Student: The target is a ribbon-helix-helix CopG domain-containing protein from the PVC group, with this sequence: MTITIDLPSELQERLHEEAERAGVGDSEFALSAITERLAGSEAKLSDAEAALLREIDRGFSDEWWSRYAELVHKREDESLSGDEHQELTVLTGALEEYNVRRIACLAEAAKRHGVALEDLMAQLDIKPRDLG

The starting binder is an antibody Fv: VH: QVQLVESGGGVVKPGGSLRVSCVVSGFIFIFFNMHWVRQAPGKGLEWVSSIRKLGDDINYAESVKGRFTISRDNAKNSLYLQMNSLRAEDTAVYYCARESTLGGYPNILDPWGQGTLVTVSS VL: QAVVTQPPSVSGAPGQRVIISCTGSGSNSGTGNLVHWYQQLPGTAPKLLIYGFYERPSGVPDRFSGSKSGTSASLAITGLQAEDEADYYCQSSYNGKILVFGGGTKLTVL

Predicted starting complex, target first:
Amino acid sequence: MTITIDLPSELQERLHEEAERAGVGDSEFALSAITERLAGSEAKLSDAEAALLREIDRGFSDEWWSRYAELVHKREDESLSGDEHQELTVLTGALEEYNVRRIACLAEAAKRHGVALEDLMAQLDIKPRDLG
Amino acid sequence: QVQLVESGGGVVKPGGSLRVSCVVSGFIFIFFNMHWVRQAPGKGLEWVSSIRKLGDDINYAESVKGRFTISRDNAKNSLYLQMNSLRAEDTAVYYCARESTLGGYPNILDPWGQGTLVTVSS
Amino acid sequence: QAVVTQPPSVSGAPGQRVIISCTGSGSNSGTGNLVHWYQQLPGTAPKLLIYGFYERPSGVPDRFSGSKSGTSASLAITGLQAEDEADYYCQSSYNGKILVFGGGTKLTVL
Repeated sequence: MTITIDLPSELQERLHEEAERAGVGDSEFALSAITERLAGSEAKLSDAEAALLREIDRGFSDEWWSRYAELVHKREDESLSGDEHQELTVLTGALEEYNVRRIACLAEAAKRHGVALEDLMAQLDIKPRDLG
Repeated sequence: QVQLVESGGGVVKPGGSLRVSCVVSGFIFIFFNMHWVRQAPGKGLEWVSSIRKLGDDINYAESVKGRFTISRDNAKNSLYLQMNSLRAEDTAVYYCARESTLGGYPNILDPWGQGTLVTVSS
Repeated sequence: QAVVTQPPSVSGAPGQRVIISCTGSGSNSGTGNLVHWYQQLPGTAPKLLIYGFYERPSGVPDRFSGSKSGTSASLAITGLQAEDEADYYCQSSYNGKILVFGGGTKLTVL
């Protein structure tokens, strides 16, 4: 199906400039913009639920996780130095604090969605042992 | 049982559009980030797009940016990929994948669906 | 743009050990970027094999192991079996959000 739209000349010029900047034709750019606008019309989360999910998602950098993985591996291999043991203790403490916050937020989110917290925790791979 | 079922693949001409869908079950969809990954026939895996559980923080591979749109409908347990301005090089099996949080680690894809084939051919 | 590189193929006889490397380059400059491994059996979807450089998800045999050295990660398969014949992919990320796969390694069991 084809739709024809008469654009004001200034909007037509802006459309062309943005399409060229994106490396696509004017029709391609317009189709993408319409697609994104229509996709963005989905029902939004409430402010309270969005805040809760955002708090659950707060985490650490890729570098933090890579260092954590390395130190955990060295502990399992019994090759952890004294300085590395102290470092792992700090990282483990940060992870424990993060998980405590996540569980409080998950409990509220689980309540709002009518699911058992333990089922949600299992799906997210949060184990009681990981908190100790 | 966690399941990811893709659908909507088919044959389309260059310049055409196609929407692929992924319906999930066996887990609570709104708590998980989701990804699309594709694999051209006889080729390797290529990450395509991701969307955070909040429906924000959307990311695309450079090869599809401006042409593909990822979206999700949490009420329908569904993930979508709208593919516009399709090219021959977009021919691939498109996989839906859940971002797992195993061990707390980021960016793990587990599980994957079985994929849906999109063929862009004149 | 981040790139991870794998050998295109490796082979081994039953019972032997093979190693598949995954080496980062380009804008994937941090030695701290995690690597995950996937196995893709012929005609099937990929399956998680190793995560966080080292960890095995439930159900993966302990003859599969991961390691890290510098900007390189490795997947080791010991006690090689016929059913291990598959394509293997490493996956990393950059900017915390963009996923990148290696080109894949075809393992042939002789």

Where do they meet?

Tutor: Mostly along target helices. Heavy CDR-H1 covers a patch around target Leu120, CDR-H2 sits by target Leu53 and Asp57, and CDR-H3 and the light chain gather around target Trp65. The heavy framework also touches target Thr35. Numbering is sequential along each chain, and residues not marked heavy or light are the target's. Every structure and outcome here is a computer prediction, with no laboratory measurement behind it.

Student: Is heavy K53L/T101G/G104N affinity-enhancing, affinity-reducing or neutral?

Tutor: Affinity-enhancing, by prediction, and it becomes the current lead. Heavy Leu53 gives up the lysine's salt bridge to Asp57 but packs against both Leu53 and Asp57. In CDR-H3, heavy Gly101 loses a hydrogen bond to the Leu124 backbone, while heavy Asn104 adds one to the Asp125 backbone. No single replacement can take the credit.

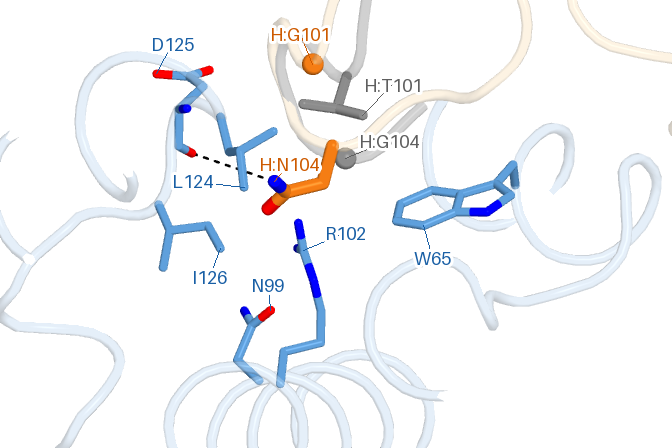
Heavy G104N and T101G near target Trp65, Leu124 and Asp125, with old side chains gray, new ones orange and target residues blue. These views use one predicted model apiece and draw its polar contacts as dashes; the text follows the consensus of the predictions, so the two can differ.

Student: Does heavy F31I/L54K with light F53D retain, exceed or fall short of the current lead's binding?

Tutor: It is predicted to fall far short. Heavy Phe31 spans Leu53, Ala109, His113 and Leu120, whereas isoleucine keeps only Leu120 of these and turns to Leu106 and Leu124. Heavy Lys54 leaves Ala50, Leu53 and Arg54, and light Asp53 comes off Ser66. Losing so much packing together probably explains the drop.

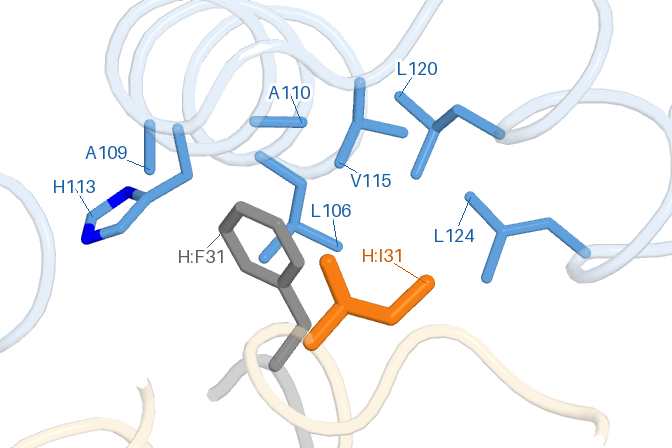
Heavy F31I among target Leu106, Ala109, His113, Leu120 and Leu124.

Student: Would it bind better or worse after light N33S?

Tutor: Neither, the prediction is similar, so the lead stays. Asparagine and serine both rest against Asp62, suggesting that this CDR-L1 contact doesn't need the amide.

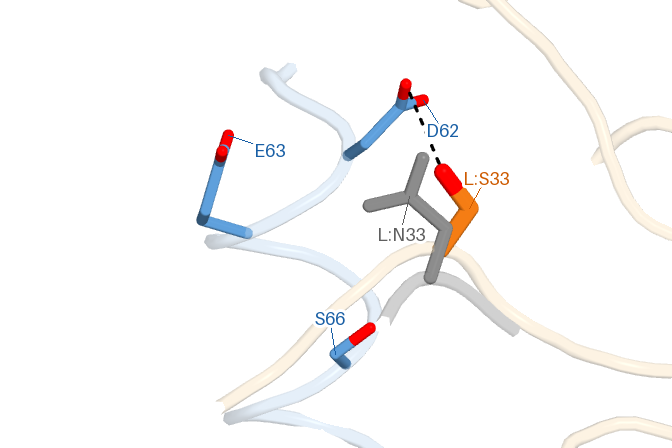
Light N33S beside target Asp62, Glu63 and Ser66.

Student: What is the expected effect of heavy F29L with light G32I?

Tutor: It is expected to enhance binding, and this variant takes the lead. Heavy position 29 has no stable target contact either way, and light position 32 keeps its backbone hydrogen bond to Ser66, so direct contacts don't explain the gain. Elsewhere, heavy Leu53 reaches Ile56 and heavy Ser100 hydrogen-bonds to Asp125, though other contacts lapse. The loops may be settling differently.

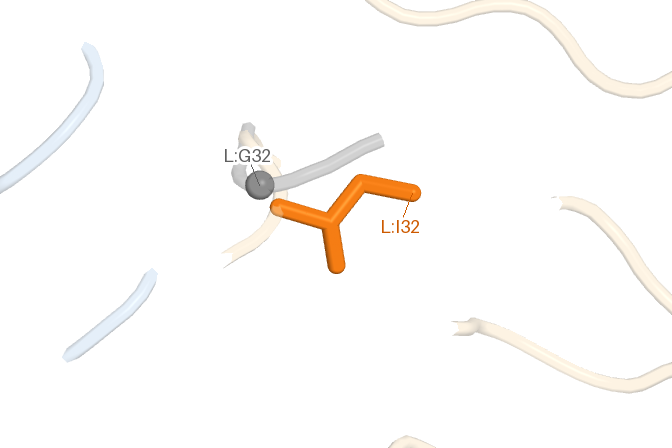
Light G32I, with no target residue close enough to draw.

Student: How would you classify heavy I28K/N33F with light L34F?

Tutor: Strongly affinity-reducing in the prediction. Heavy Lys28 still touches Val115 but loses the backbone hydrogen bond to Gln123. Heavy Phe33 lies against Asp57, unable to donate the hydrogen bond that asparagine does. Light Phe34 adds Asp62 to its Trp65 packing but loses its backbone bond to Ser66. Added bulk seems a poor trade for these polar contacts.

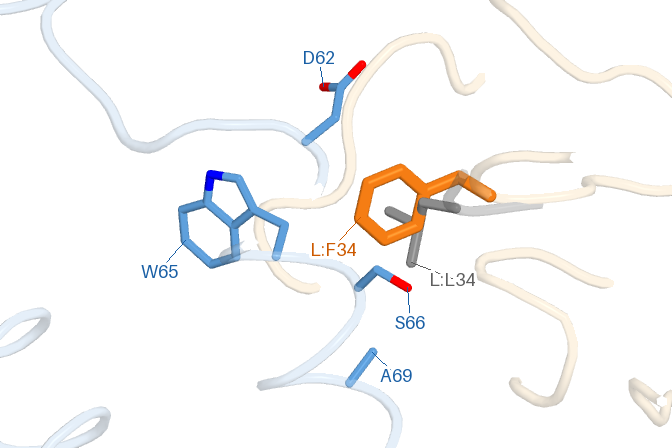
Light L34F by target Asp62, Trp65, Ser66 and Ala69.

Student: Does light Y94E match the current lead?

Tutor: It is predicted to fall short. Both side chains only graze Asp62 from CDR-L3, so no lost contact accounts for it. A plausible cause is repulsion between the new glutamate and that aspartate.

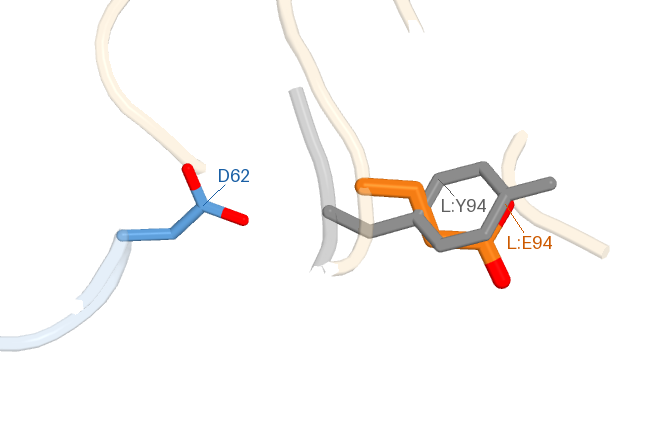
Light Y94E near target Asp62.

Student: Better or worse after heavy R52L/S100E/Y105D?

Tutor: Worse, as modelled, and the binder shifts on the target. Heavy Leu52 cannot keep arginine's salt bridge to Asp57, and heavy Glu100 drops serine's hydrogen bond to Asp125. Heavy Tyr105 lies across Trp65, Tyr68 and Ala69, a largely nonpolar surface that a short, charged aspartate hardly reaches.

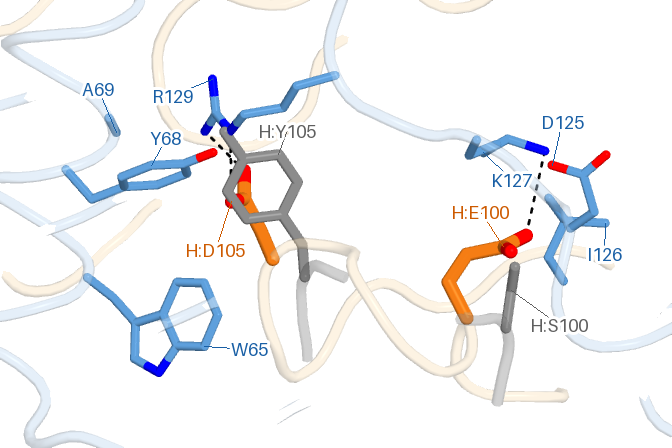
Heavy Y105D and S100E with target Trp65, Tyr68, Ala69 and Asp125.

Student: What should I expect from heavy R52N/N104L?

Tutor: It is expected to diminish binding. Heavy Leu104 leaves Trp65 for Leu95, Asn99 and Asp130. Heavy Asn52 loses the Asp57 salt bridge, and heavy Asn33 and Leu53 also let go of Asp57. Both variants lacking heavy Arg52 fare worse, which suggests its charge matters, though neither isolates it.

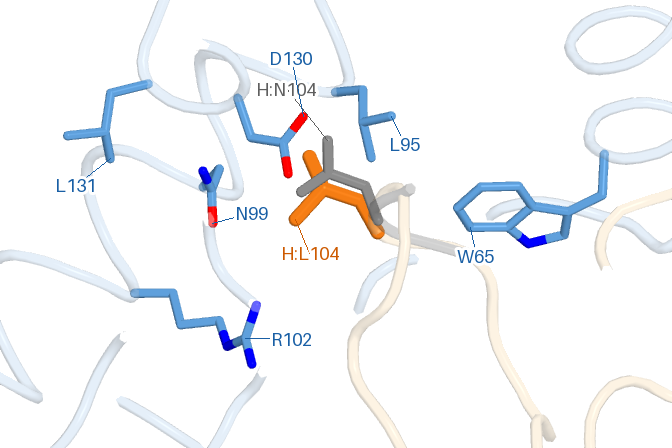
Heavy N104L among target Trp65, Leu95, Asn99 and Asp130.

Student: Which class does heavy P106V with light L34A fall into?

Tutor: Affinity-reducing, by prediction. Heavy Pro106 and light Leu34 both press on Trp65. Valine merely brushes it, and alanine keeps only the backbone bond to Ser66. Heavy Tyr105 also slips off Tyr68. The tryptophan's broad ring probably needs this close cover from both chains.

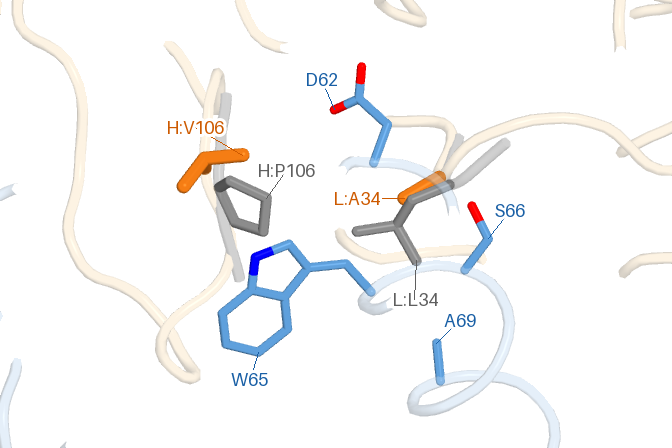
Light L34A and heavy P106V around target Asp62, Trp65, Ser66 and Ala69.

Student: How does heavy I28N/S100V with light N33R compare with the current lead?

Tutor: It retains the predicted binding, and the lead is unchanged. Heavy Asn28 keeps isoleucine's Val115 and Gln123 contacts and adds a side-chain hydrogen bond to Gln123. Light Arg33 adds a salt bridge to Asp62, while heavy Val100 loses the hydrogen bond to Asp125. Gains and losses may cancel, or each may matter little.

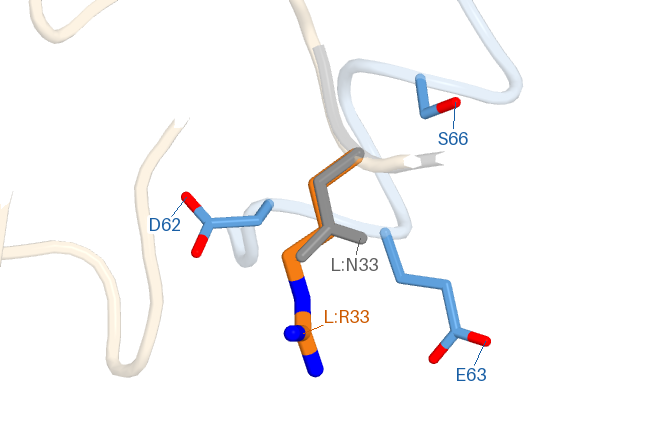
Light N33R beside target Asp62, Glu63 and Ser66.

Student: Would heavy G55P bind better or worse?

Tutor: Better, as modelled, and it becomes the lead. Glycine at this CDR-H2 position makes no lasting contact, whereas proline packs against Leu45 in a target loop. Its compact, nonpolar ring suits a leucine and may also steady the binder's backbone.

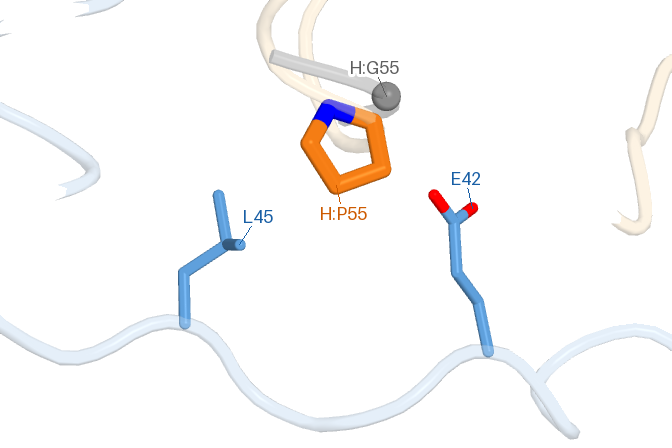
Heavy G55P near target Glu42 and Leu45.

Student: What is the expected effect of light F53L/S93T?

Tutor: Essentially none, so it isn't kept. Light Leu53 rests on Ser66 as phenylalanine does, so a ring seems unnecessary there. Light Thr93 loses serine's hydrogen bond to Asp62, perhaps offset by new CDR-L1 contacts with Asp62 and Glu63.

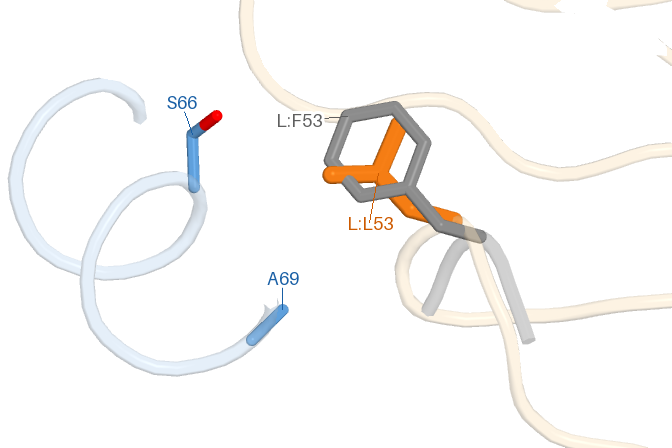
Light F53L by target Ser66 and Ala69.

Student: How do you classify heavy I28L/Y105F with light Y54N?

Tutor: Affinity-reducing, in the prediction. Heavy Leu28 keeps Val115 and the backbone bond to Gln123 but no longer packs on the glutamine. Heavy Phe105 holds Trp65 and loses Tyr68 and Ala69. In CDR-L2, light Asn54 gives up tyrosine's contacts with Ala69, Glu70 and His73. Thinner coverage of that helix is a likely cause.

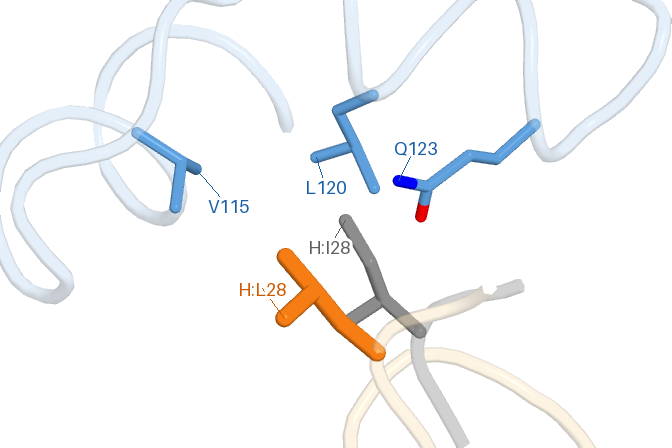
Heavy I28L with target Val115, Leu120 and Gln123.

Student: Does heavy P55Y retain, exceed or fall short of the current lead's binding?

Tutor: It is predicted to fall short. Tyrosine leaves Leu45 to lie on Leu53, Arg54 and Asp57, hydrogen-bonding to the aspartate. Meanwhile heavy Asn33 loses its own bond to Asp57, and heavy Leu53 loses Ile56. The large ring apparently disturbs its neighbours, and it lacks proline's backbone restraint.

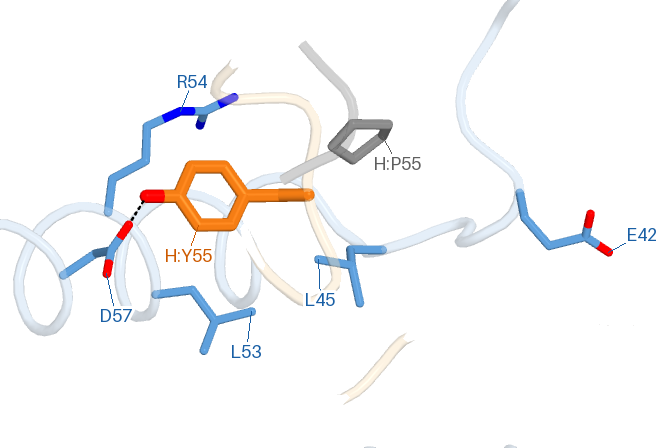
Heavy P55Y among target Leu45, Leu53, Arg54 and Asp57.

Student: Better or worse with heavy L54A?

Tutor: Neither, predicted binding is similar, and the lead stands. Alanine keeps Arg54 but loses Ala50 and Leu53, while heavy Asp56 gains a salt bridge to Arg54. The leucine's packing thus looks dispensable, so its loss alone is unlikely to explain the large drop in the earlier variant carrying heavy L54K.

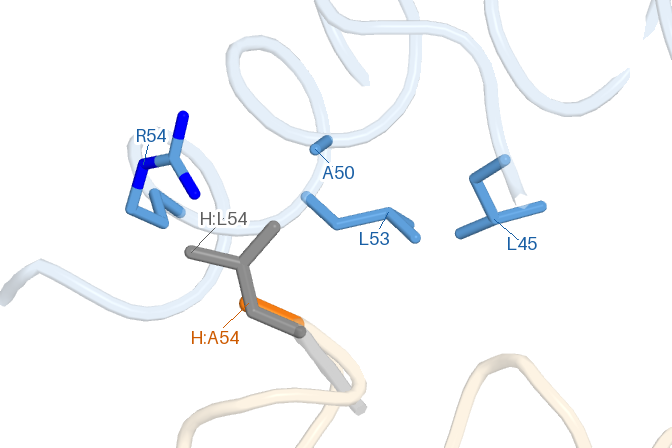
Heavy L54A by target Ala50, Leu53 and Arg54.

Student: What is expected of light P57A?

Tutor: No real effect on binding is expected, and it isn't adopted. Neither residue makes a lasting target contact from this part of CDR-L2.

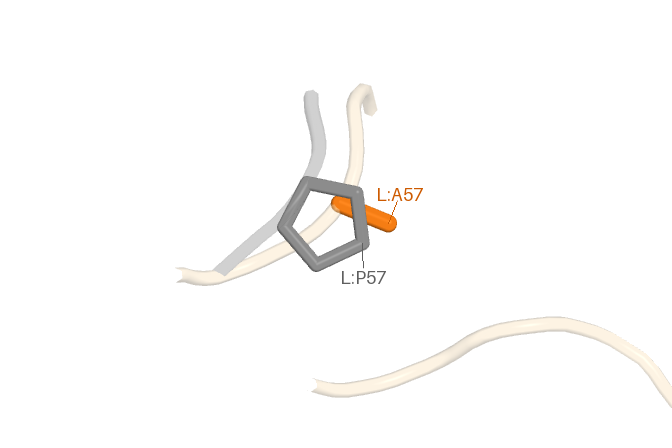
Light P57A, with no target residue near enough to be shown.

Student: Is heavy F32V with light L34F enhancing, reducing or neutral?

Tutor: Strongly affinity-reducing, by prediction. Heavy Phe32 packs on Gln123 and Leu124, while the shorter valine scarcely reaches Gln123. Light Phe34 keeps Trp65 and adds Ala69, but light Ile32 loses its bond to Ser66 and light Lys68 its salt bridge to Glu70. Both variants with light Phe34 drop sharply, hinting at crowding, though each carries other replacements.

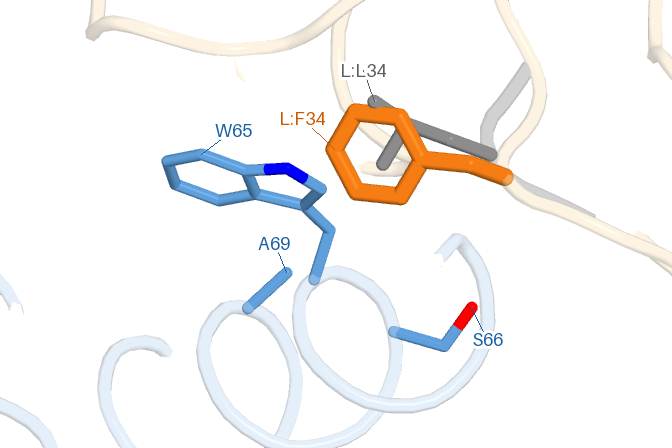
Light L34F against target Trp65, Ser66 and Ala69.

Student: Which design is best overall?

Tutor: The one carrying heavy F29L/K53L/G55P/T101G/G104N and light G32I. It is predicted to bind far better than the start, with a confidently modelled interface.

Its sequence is: VH: QVQLVESGGGVVKPGGSLRVSCVVSGFILIFFNMHWVRQAPGKGLEWVSSIRLLPDDINYAESVKGRFTISRDNAKNSLYLQMNSLRAEDTAVYYCARESGLGNYPNILDPWGQGTLVTVSS VL: QAVVTQPPSVSGAPGQRVIISCTGSGSNSGTINLVHWYQQLPGTAPKLLIYGFYERPSGVPDRFSGSKSGTSASLAITGLQAEDEADYYCQSSYNGKILVFGGGTKLTVL

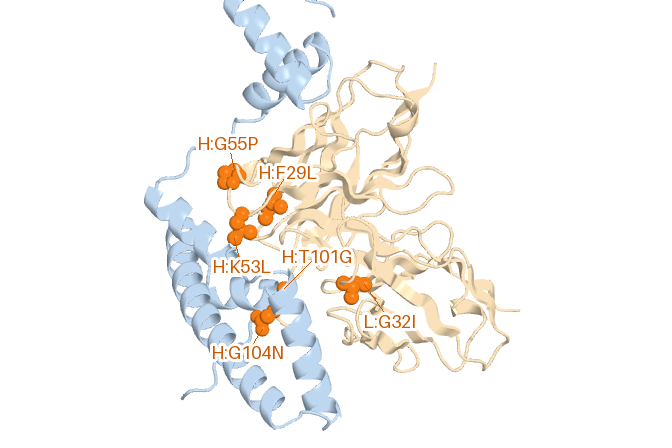
The final complex, with the target pale blue, the binder pale orange and side chains that differ from the start as orange spheres.

Student: So what does this target want from a binder?

Tutor: The predictions favor aromatic heavy Phe31 and Phe32 over the patch around Leu120 and Leu124. Around Trp65 and along its helix, they favor close packing by heavy Tyr105 and Pro106 and light Leu34 and Tyr54. Asp57 suits a positive charge at heavy 52 and a hydrogen-bond donor at heavy 33, with leucine alongside at heavy 53. Much of this is inferred from combined replacements. The clearest single gain is proline at heavy 55, against Leu45.

Light 33 and 57 tolerate the changes tried, as does heavy 54 with alanine and light 53 with leucine. The predictions argue against shrinking the main aromatic side chains, putting large rings at heavy 55 or light 34, and placing acidic residues near Asp62 or on the Trp65 surface.